# Mutational analysis of a nanobody against a DUF3263 domain-containing protein

Target, a DUF3263 domain-containing protein: MGVTVPYMEPGELAERERSILALERRGFTGPGAKERAIREELGLAPVRYYQLLNALLDDPRALAADPVTVNRLRRVRQSRRTER

Starting nanobody (VHH): QVQLVETGGGLVQTGGSLRLSCKASGRTSGTRAMGWFRQAPGKERDFVAKIFSISGTTTYADSVKGRFTISRDNASNMVYLLMNNLKPEDTAVYYCAAVRRLSDDLNSEKDYDYWGQGTQVTVSS

Backbone model:
């Protein structure tokens, strides 16, 4: 039994990627507050933000950097994919 | 737009410590990163350290790693540089800098848009 796990260099995420994870860790009082933060703090349109977040959830570097947030968001994404 | 004021410079013996402070004022809400640079006489303004506003990630020049610590207090719009184990080669004018662009390449003078007037640090032997 020898499963060789590829060494995943704890590759440094880009600041945009780190900022997305940091913003997902924050609590917001509602969707409007989060959208304002996305636009004003990250300088991203919400559509672009969620495209980047979705890709980030499949990135092993993101899981290594913040497993609690990534696993939580993966569960939310999986739940939405199985609804309807 | 953004005004930066450094304090905390002075004369210190080799092996000593200083803490520099940078107060940011004005339209600070869009600042993506803040950093410290230093300039010895006749030399270019060299990167020392930076901290990203949203992620809190810090980066240091190799020459100061392990000796200097950058930190921030978002409530007060303050950024600090704690300098330990100071050496004569650390003697320079230290500048606080800020930028509103989101980028990973904020290691050069030309990457920053806002600058303080600088504070002198002199490390005696």
């Amino acid at each position: 039994m020898g499963v060789t796990v590829p060494y995943m260099e704890p590759g440094e995420l880009a600041e945009r990627e780190r900022s997305i994870l940091a913003l997902e860790r924050r609590g917001f009082t509602g969707p409007g507050a989060k959208e304002r933060a996305i636009r004003e703090e990250l300088g991203l349109a919400p559509v672009r933000y969620y495209q980047l977040l979705n890709a980030l959830l499949d990135d092993p570097r993101a899981l290594a950097a913040d497993p609690v947030t990534v696993n939580r968001l993966r569960r939310v994404r999986q739940s939405r994919r199985t609804e309807r | 737009q953004v005004q930066l004021v450094e304090t905390g410079g002075g004369l210190v013996q080799t092996g000593g410590s200083l803490r520099l402070s940078c107060k940011a004022s004005g339209r600070t809400s869009g600042t993506r990163a803040m950093g410290w640079f230093r300039q010895a006489p006749g030399k270019e303004r060299d990167f020392v350290a930076k901290i990203f506003s949203i992620s809190g990630t810090t980066t240091y020049a190799d020459s100061v790693k392990g000796r200097f610590t950058i930190s921030r207090d978002n409530a007060s719009n303050m950024v600090y540089l704690l300098m330990n184990n100071l050496k004569p080669e650390d003697t320079a004018v230290y500048y606080c800098a800020a930028v509103r662009r989101l980028s990973d390449d904020l290691n050069s003078e030309k990457d920053y848009d806002y600058w303080g007037q600088g504070t002198q640090v002199t490390v005696s032997s």

Residues are numbered sequentially along each chain, without an antibody numbering scheme. The site is largely helical and spans two stretches of the target. One contributes Glu15, Arg16, Arg18, Ser19, Ala22 and Leu23, preceded by the loop residue Ala14. The other contributes Arg39, Glu40, Glu41 and Leu42 before entering a loop at Gly43.

The starting nanobody meets this surface through all three complementarity-determining regions (CDRs): Arg32 in CDR1; Phe52, Ile54, Ser55 and Thr57 in CDR2; and Leu102 and Asp104 in CDR3. Each trial mutates the best design so far, called the incumbent, and is compared with it. All structures and effects are computed predictions, and none has been confirmed by experiment.

## 1. Asn107 to Tyr

Mutating Asn107 to Tyr in the nanobody's CDR3 increases predicted affinity, and the variant becomes the incumbent. Neither the small amide nor the larger aromatic side chain makes a lasting contact with the target, so the contacts do not explain the gain.

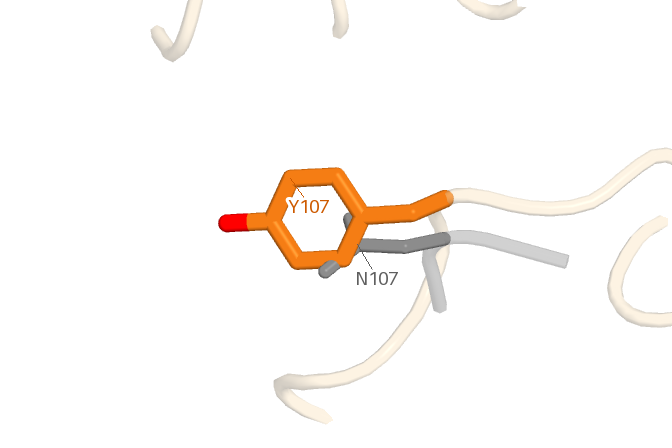
Asn107 to Tyr, with the old side chain in gray and the new in orange; target residues, blue in these close-ups, lie too far away to appear here. Here and below, any dashes link polar atoms that lie close in one sampled model; only those that persist from model to model count as bonds in the text.

## 2. Ile54 to Val

Predicted affinity increases with Ile54 to Val in CDR2, and the mutation is carried forward. Both side chains rest against target Ser19, Glu41 and Leu42, bridging the two stretches of the site. Valine keeps the branched, hydrophobic character of isoleucine with one carbon fewer, which suggests that it fits a confined space more comfortably.

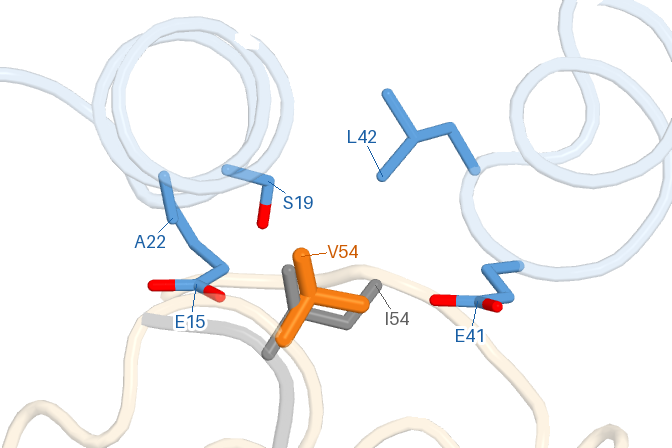
Ile54 to Val among target Glu15, Ser19, Ala22, Glu41 and Leu42.

## 3. Ser29 to Arg and Ser55 to Lys

Combining Ser29 to Arg in CDR1 with Ser55 to Lys in CDR2 decreases predicted affinity sharply, and neither is kept. In the incumbent, Ser29 only grazes target Glu40, whereas Ser55 hydrogen-bonds to target Glu15 and lies against Arg18.

The variant cannot be placed reliably on the target, so its contacts are unknown. Lysine at position 55 might forfeit the serine's hydrogen bond and bring positive charge near target Arg18, but the trial does not separate the two mutations.

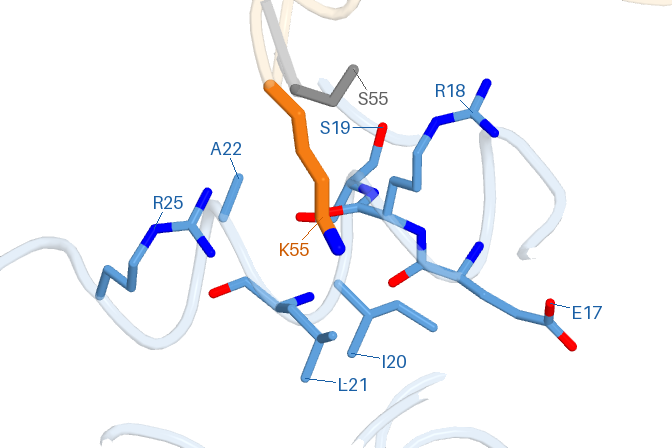
Ser55 to Lys, laid onto the incumbent's pose near target Arg18, Ser19, Ala22 and Arg25.

## 4. Arg32 to Ile

Arg32 to Ile in CDR1 produces a large decrease in predicted affinity, leaving the incumbent in place. The arginine hydrogen-bonds to the backbone of target Glu41, while isoleucine instead leans on Leu42. Backbone carbonyls near the end of a helix are often free to accept hydrogen bonds, and a hydrocarbon side chain has none to donate. The new hydrophobic contact appears to be poor compensation.

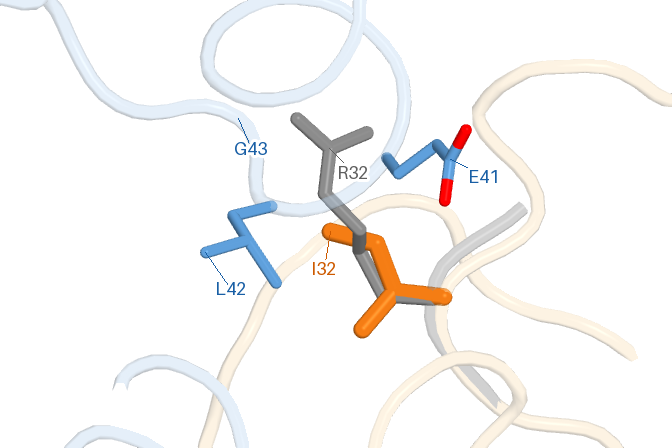
Arg32 to Ile beside target Glu41, Leu42 and Gly43, with the old binder laid onto the new pose.

## 5. Asp104 to Asn

With Asp104 to Asn in CDR3, predicted affinity decreases steeply, so the aspartate stays. In the incumbent it touches target Ala14 and Glu15, hydrogen-bonds to the Glu15 backbone and forms a salt bridge with Arg18. Asparagine keeps the backbone bond and sits against target Met8 and Ala14, but loses the salt bridge. Because the two side chains are nearly the same size, the missing negative charge is the likeliest cause.

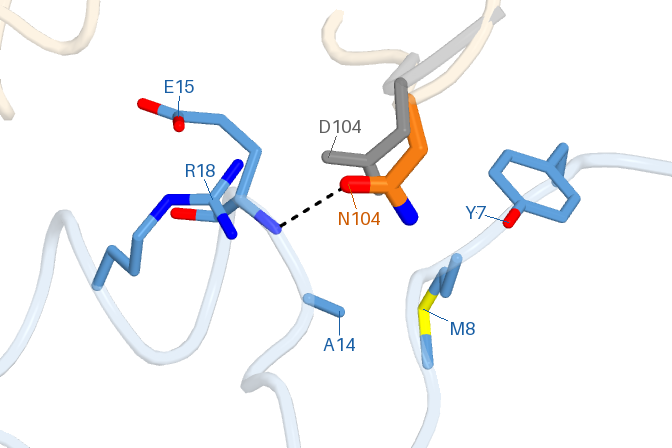
Asp104 to Asn near target Met8, Ala14, Glu15 and Arg18, with the old binder laid onto the new pose.

## 6. Ser53 to Leu and Val99 to Thr

Together, Ser53 to Leu in CDR2 and Val99 to Thr in CDR3 increase predicted affinity, and both enter the incumbent. Neither position engages the target consistently, before or after. Elsewhere, nanobody Arg32 regains a hydrogen bond to the backbone of target Glu40, also seen in the starting design, while nanobody Thr57 stops resting on target Arg18. An indirect adjustment of the loops is plausible, although neither mutation can be credited alone.

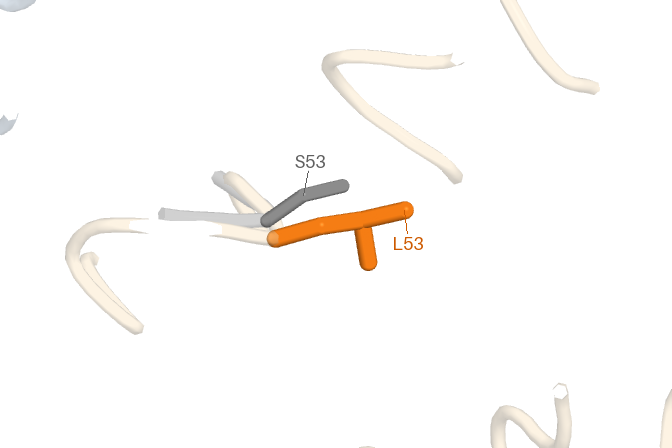
Ser53 to Leu, with no target residue near enough to be drawn.

## 7. Phe52 to Tyr

Phe52 to Tyr in CDR2 leaves predicted affinity essentially unchanged, and the incumbent retains phenylalanine. Either ring lies against target Glu15. The added hydroxyl makes no new contact, consistent with the shared aromatic ring doing the work at this position.

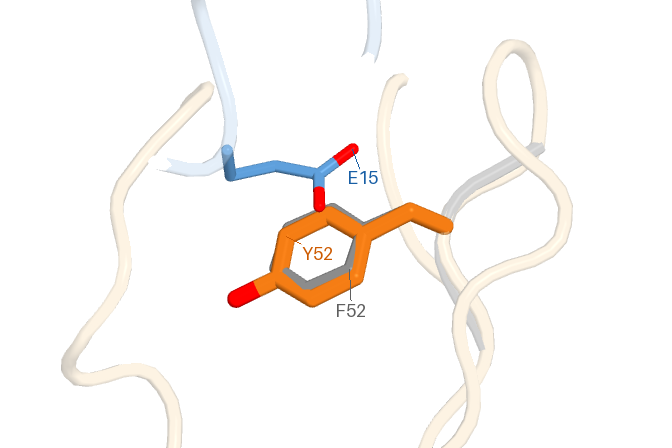
Phe52 to Tyr beside target Glu15, with the old binder laid onto the new pose.

## 8. Arg32 to Ile and Asp104 to Asn

When Arg32 to Ile and Asp104 to Asn are made together, predicted affinity decreases greatly, and the pair is discarded. Position 32 exchanges its hydrogen bonds to the backbone of target Glu40 and Glu41 for contact with Leu42. Asp104, which in this incumbent holds only the backbone of target Glu15, passes that bond to asparagine, which also touches Ala14.

A new backbone hydrogen bond between nanobody Gly30 and target Glu40 does not rescue the variant. Each mutation is costly alone in an earlier incumbent, but their shares here cannot be resolved.

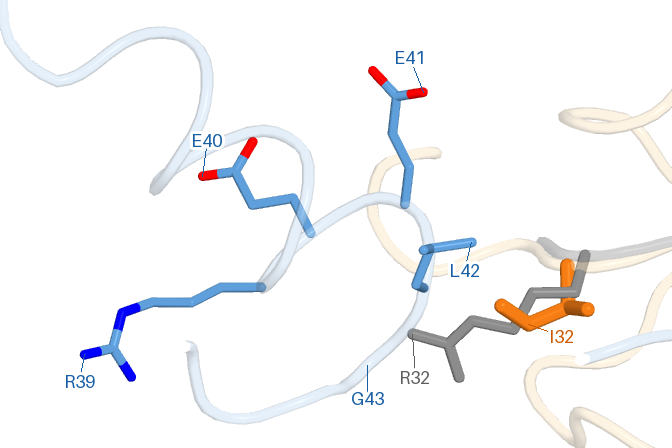
Arg32 to Ile alongside target residues Arg39 through Gly43.

## 9. Arg32 to Leu

Changing Arg32 to Leu decreases predicted affinity by a wide margin, and arginine is retained. Leucine settles against target Glu41 and Leu42, and nanobody Gly30 again bonds to the backbone of target Glu40, but the arginine's hydrogen bonds are gone. That two differently branched hydrocarbons both fare poorly points to a need for polar interactions here.

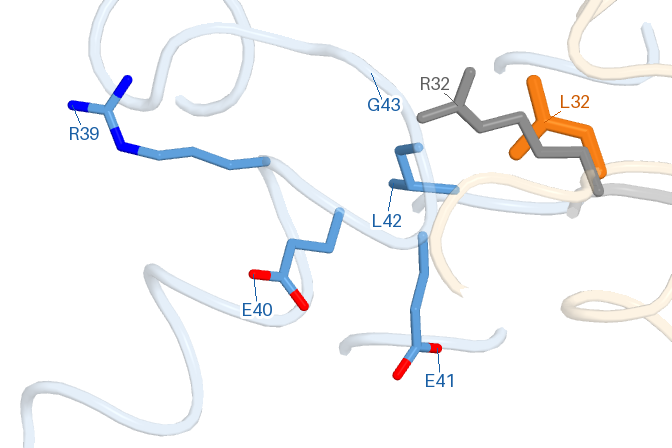
Arg32 to Leu next to target Glu40, Glu41 and Leu42.

## 10. Val54 to Trp

Val54 to Trp in CDR2 brings a severe decrease in predicted affinity and is not adopted. Valine nestles against target Ser19, Glu41 and Leu42, whereas no dependable arrangement of the complex emerges with tryptophan. The indole is probably too bulky for the space between the two stretches of the site.

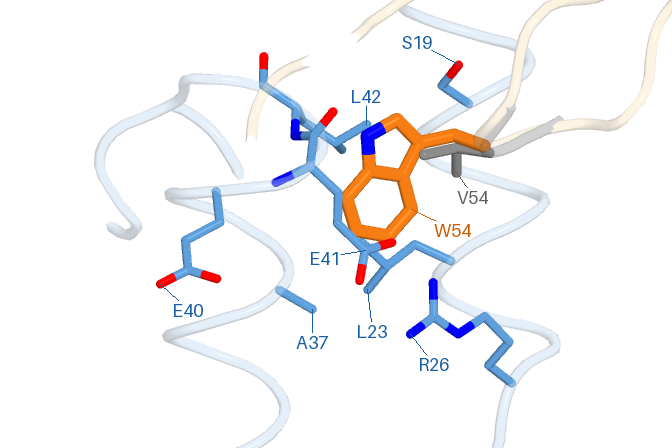
Val54 to Trp, laid onto the incumbent's pose among target Ser19, Leu23, Arg26, Glu41 and Leu42.

## 11. Ser29 to Asn and Val54 to Trp

Pairing Ser29 to Asn with Val54 to Trp decreases predicted affinity sharply, so the incumbent stands. Ser29 only brushes target Glu40 and Glu41, while Val54 sits against Ser19, Glu41 and Leu42; the variant's position is too uncertain to assign contacts. Tryptophan alone suffices for a loss of this kind, and asparagine offers no evident rescue.

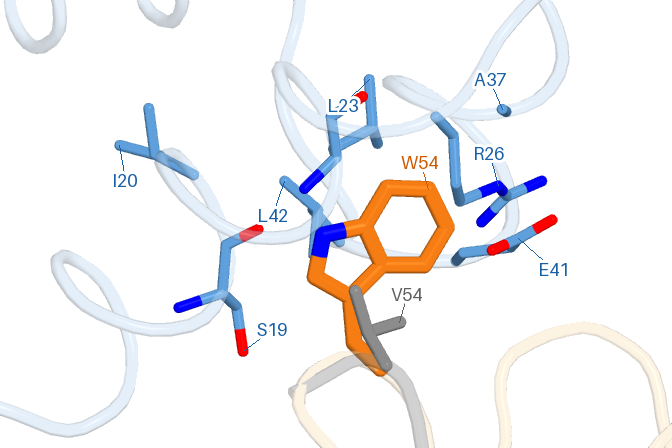
Val54 to Trp in the double mutant, laid onto the incumbent's pose near target Ser19, Ile20, Leu23, Glu41 and Leu42.

## 12. Val54 to Leu

For Val54 to Leu, predicted affinity decreases, and valine is kept. Leucine preserves the contacts with target Ser19 and Leu42 but reaches Leu23 in place of Glu41. The penalty is milder than with tryptophan, as would be expected if the space tolerates a little extra volume better than a lot.

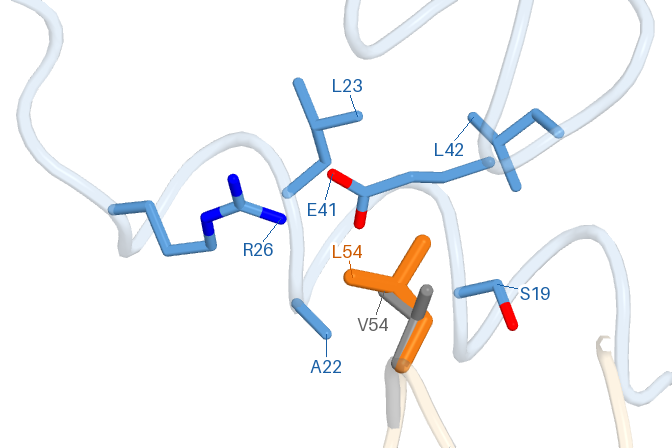
Val54 to Leu among target Ser19, Leu23, Glu41 and Leu42, with the old binder laid onto the new pose.

## 13. Val54 to Ile

Val54 to Ile, which restores the starting residue, decreases predicted affinity and is set aside. Position 54 still touches target Ser19, Glu41 and Leu42, and nanobody Thr57 recovers its contact with target Arg18. The result agrees with trial 2 despite the intervening mutations. Since isoleucine shares valine's branching and its partners, size seems to be what distinguishes them.

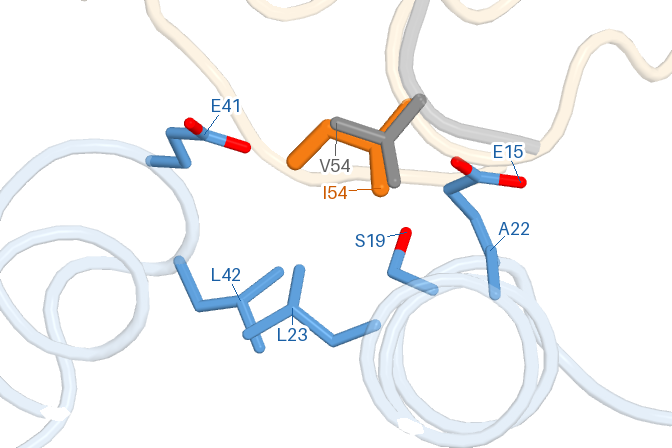
Val54 to Ile among target Ser19, Ala22, Glu41 and Leu42, with the old binder laid onto the new pose.

## 14. Leu102 to Phe

Leu102 to Phe in CDR3 decreases predicted affinity, leaving the incumbent unchanged. Leucine lies along target Glu15 and Arg16, whose side chains offer nonpolar stems beneath their charged tips. Phenylalanine keeps these partners and extends to Ser19 and Leu42. The broader contact does not explain the loss, though the rigid ring may fit less well near target residues that nanobody Val54 already covers.

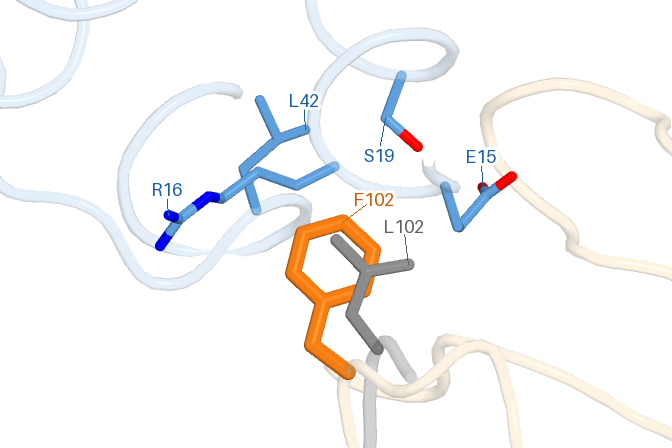
Leu102 to Phe beside target Glu15, Arg16, Ser19 and Leu42, with the old binder laid onto the new pose.

## 15. Phe52 to Lys

On mutating Phe52 to Lys, predicted affinity decreases strongly, and the variant is dropped. Lysine still rests against target Glu15, but forms no salt bridge with it and places positive charge close to target Arg18. Nanobody Asp104 also comes near the like charge of target Glu15. Repulsion, together with loss of the aromatic surface, probably accounts for the result.

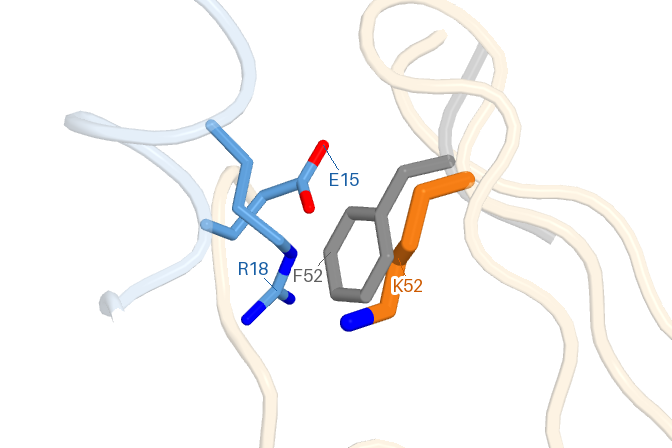
Phe52 to Lys near target Glu15 and Arg18.

## 16. Arg32 to His

Arg32 to His causes a large decrease in predicted affinity and is not carried forward. Histidine keeps the hydrogen bond to the backbone of target Glu41 and touches Leu42, but loses the bond to Glu40. Polarity alone therefore seems insufficient. Arginine's reach and sustained positive charge, which isoleucine, leucine and histidine all lack, may be what suits this acidic helix end.

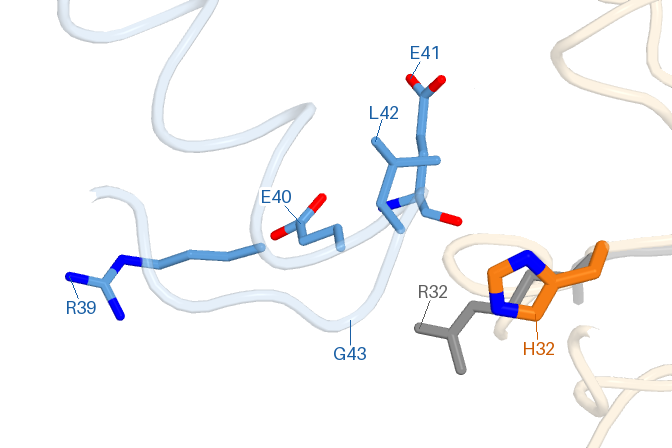
Arg32 to His alongside target residues Arg39 through Gly43.

## The resulting design and the preferences of the site

The best design is the incumbent established in trial 6. It carries Ser53 to Leu, Ile54 to Val, Val99 to Thr and Asn107 to Tyr. Its predicted affinity is far higher than that of the starting nanobody, and its interface is modelled with confidence.

Final sequence: QVQLVETGGGLVQTGGSLRLSCKASGRTSGTRAMGWFRQAPGKERDFVAKIFLVSGTTTYADSVKGRFTISRDNASNMVYLLMNNLKPEDTAVYYCAATRRLSDDLYSEKDYDYWGQGTQVTVSS

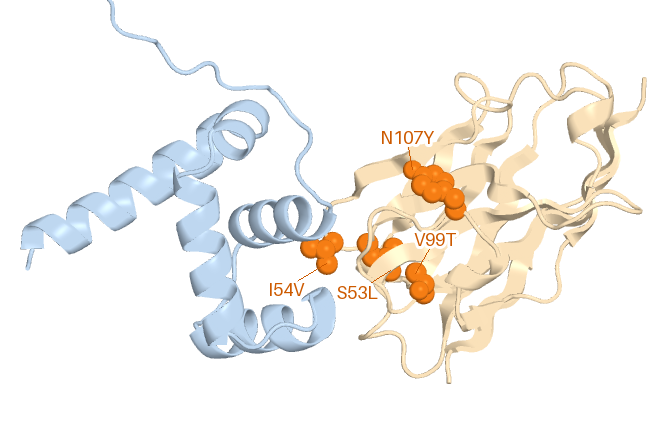
The whole final complex, with the target in pale blue, the nanobody in pale orange and side chains that differ from the start as orange spheres.

The predictions favor a binder that holds both stretches of the site. At one, arginine at position 32 bonds to the backbone of target Glu40 and Glu41. At the other, target Glu15 is surrounded by an aromatic ring at position 52, either phenylalanine or tyrosine, by leucine at 102, and by hydrogen bonds with Ser55, Thr57 and Asp104. Aspartate is preferred to asparagine at 104, although its salt bridge is absent from the final model; Ser55 and Thr57 are not tested individually. Between the stretches, position 54 does best with compact, hydrophobic valine. Tyr107 and the pair Leu53 and Thr99 are also favored, for reasons that direct contacts do not reveal.

The predictions disfavor hydrocarbon or histidine replacements for Arg32, extra bulk at positions 54 and 102, and positive charge near target Arg18, most clearly at position 52.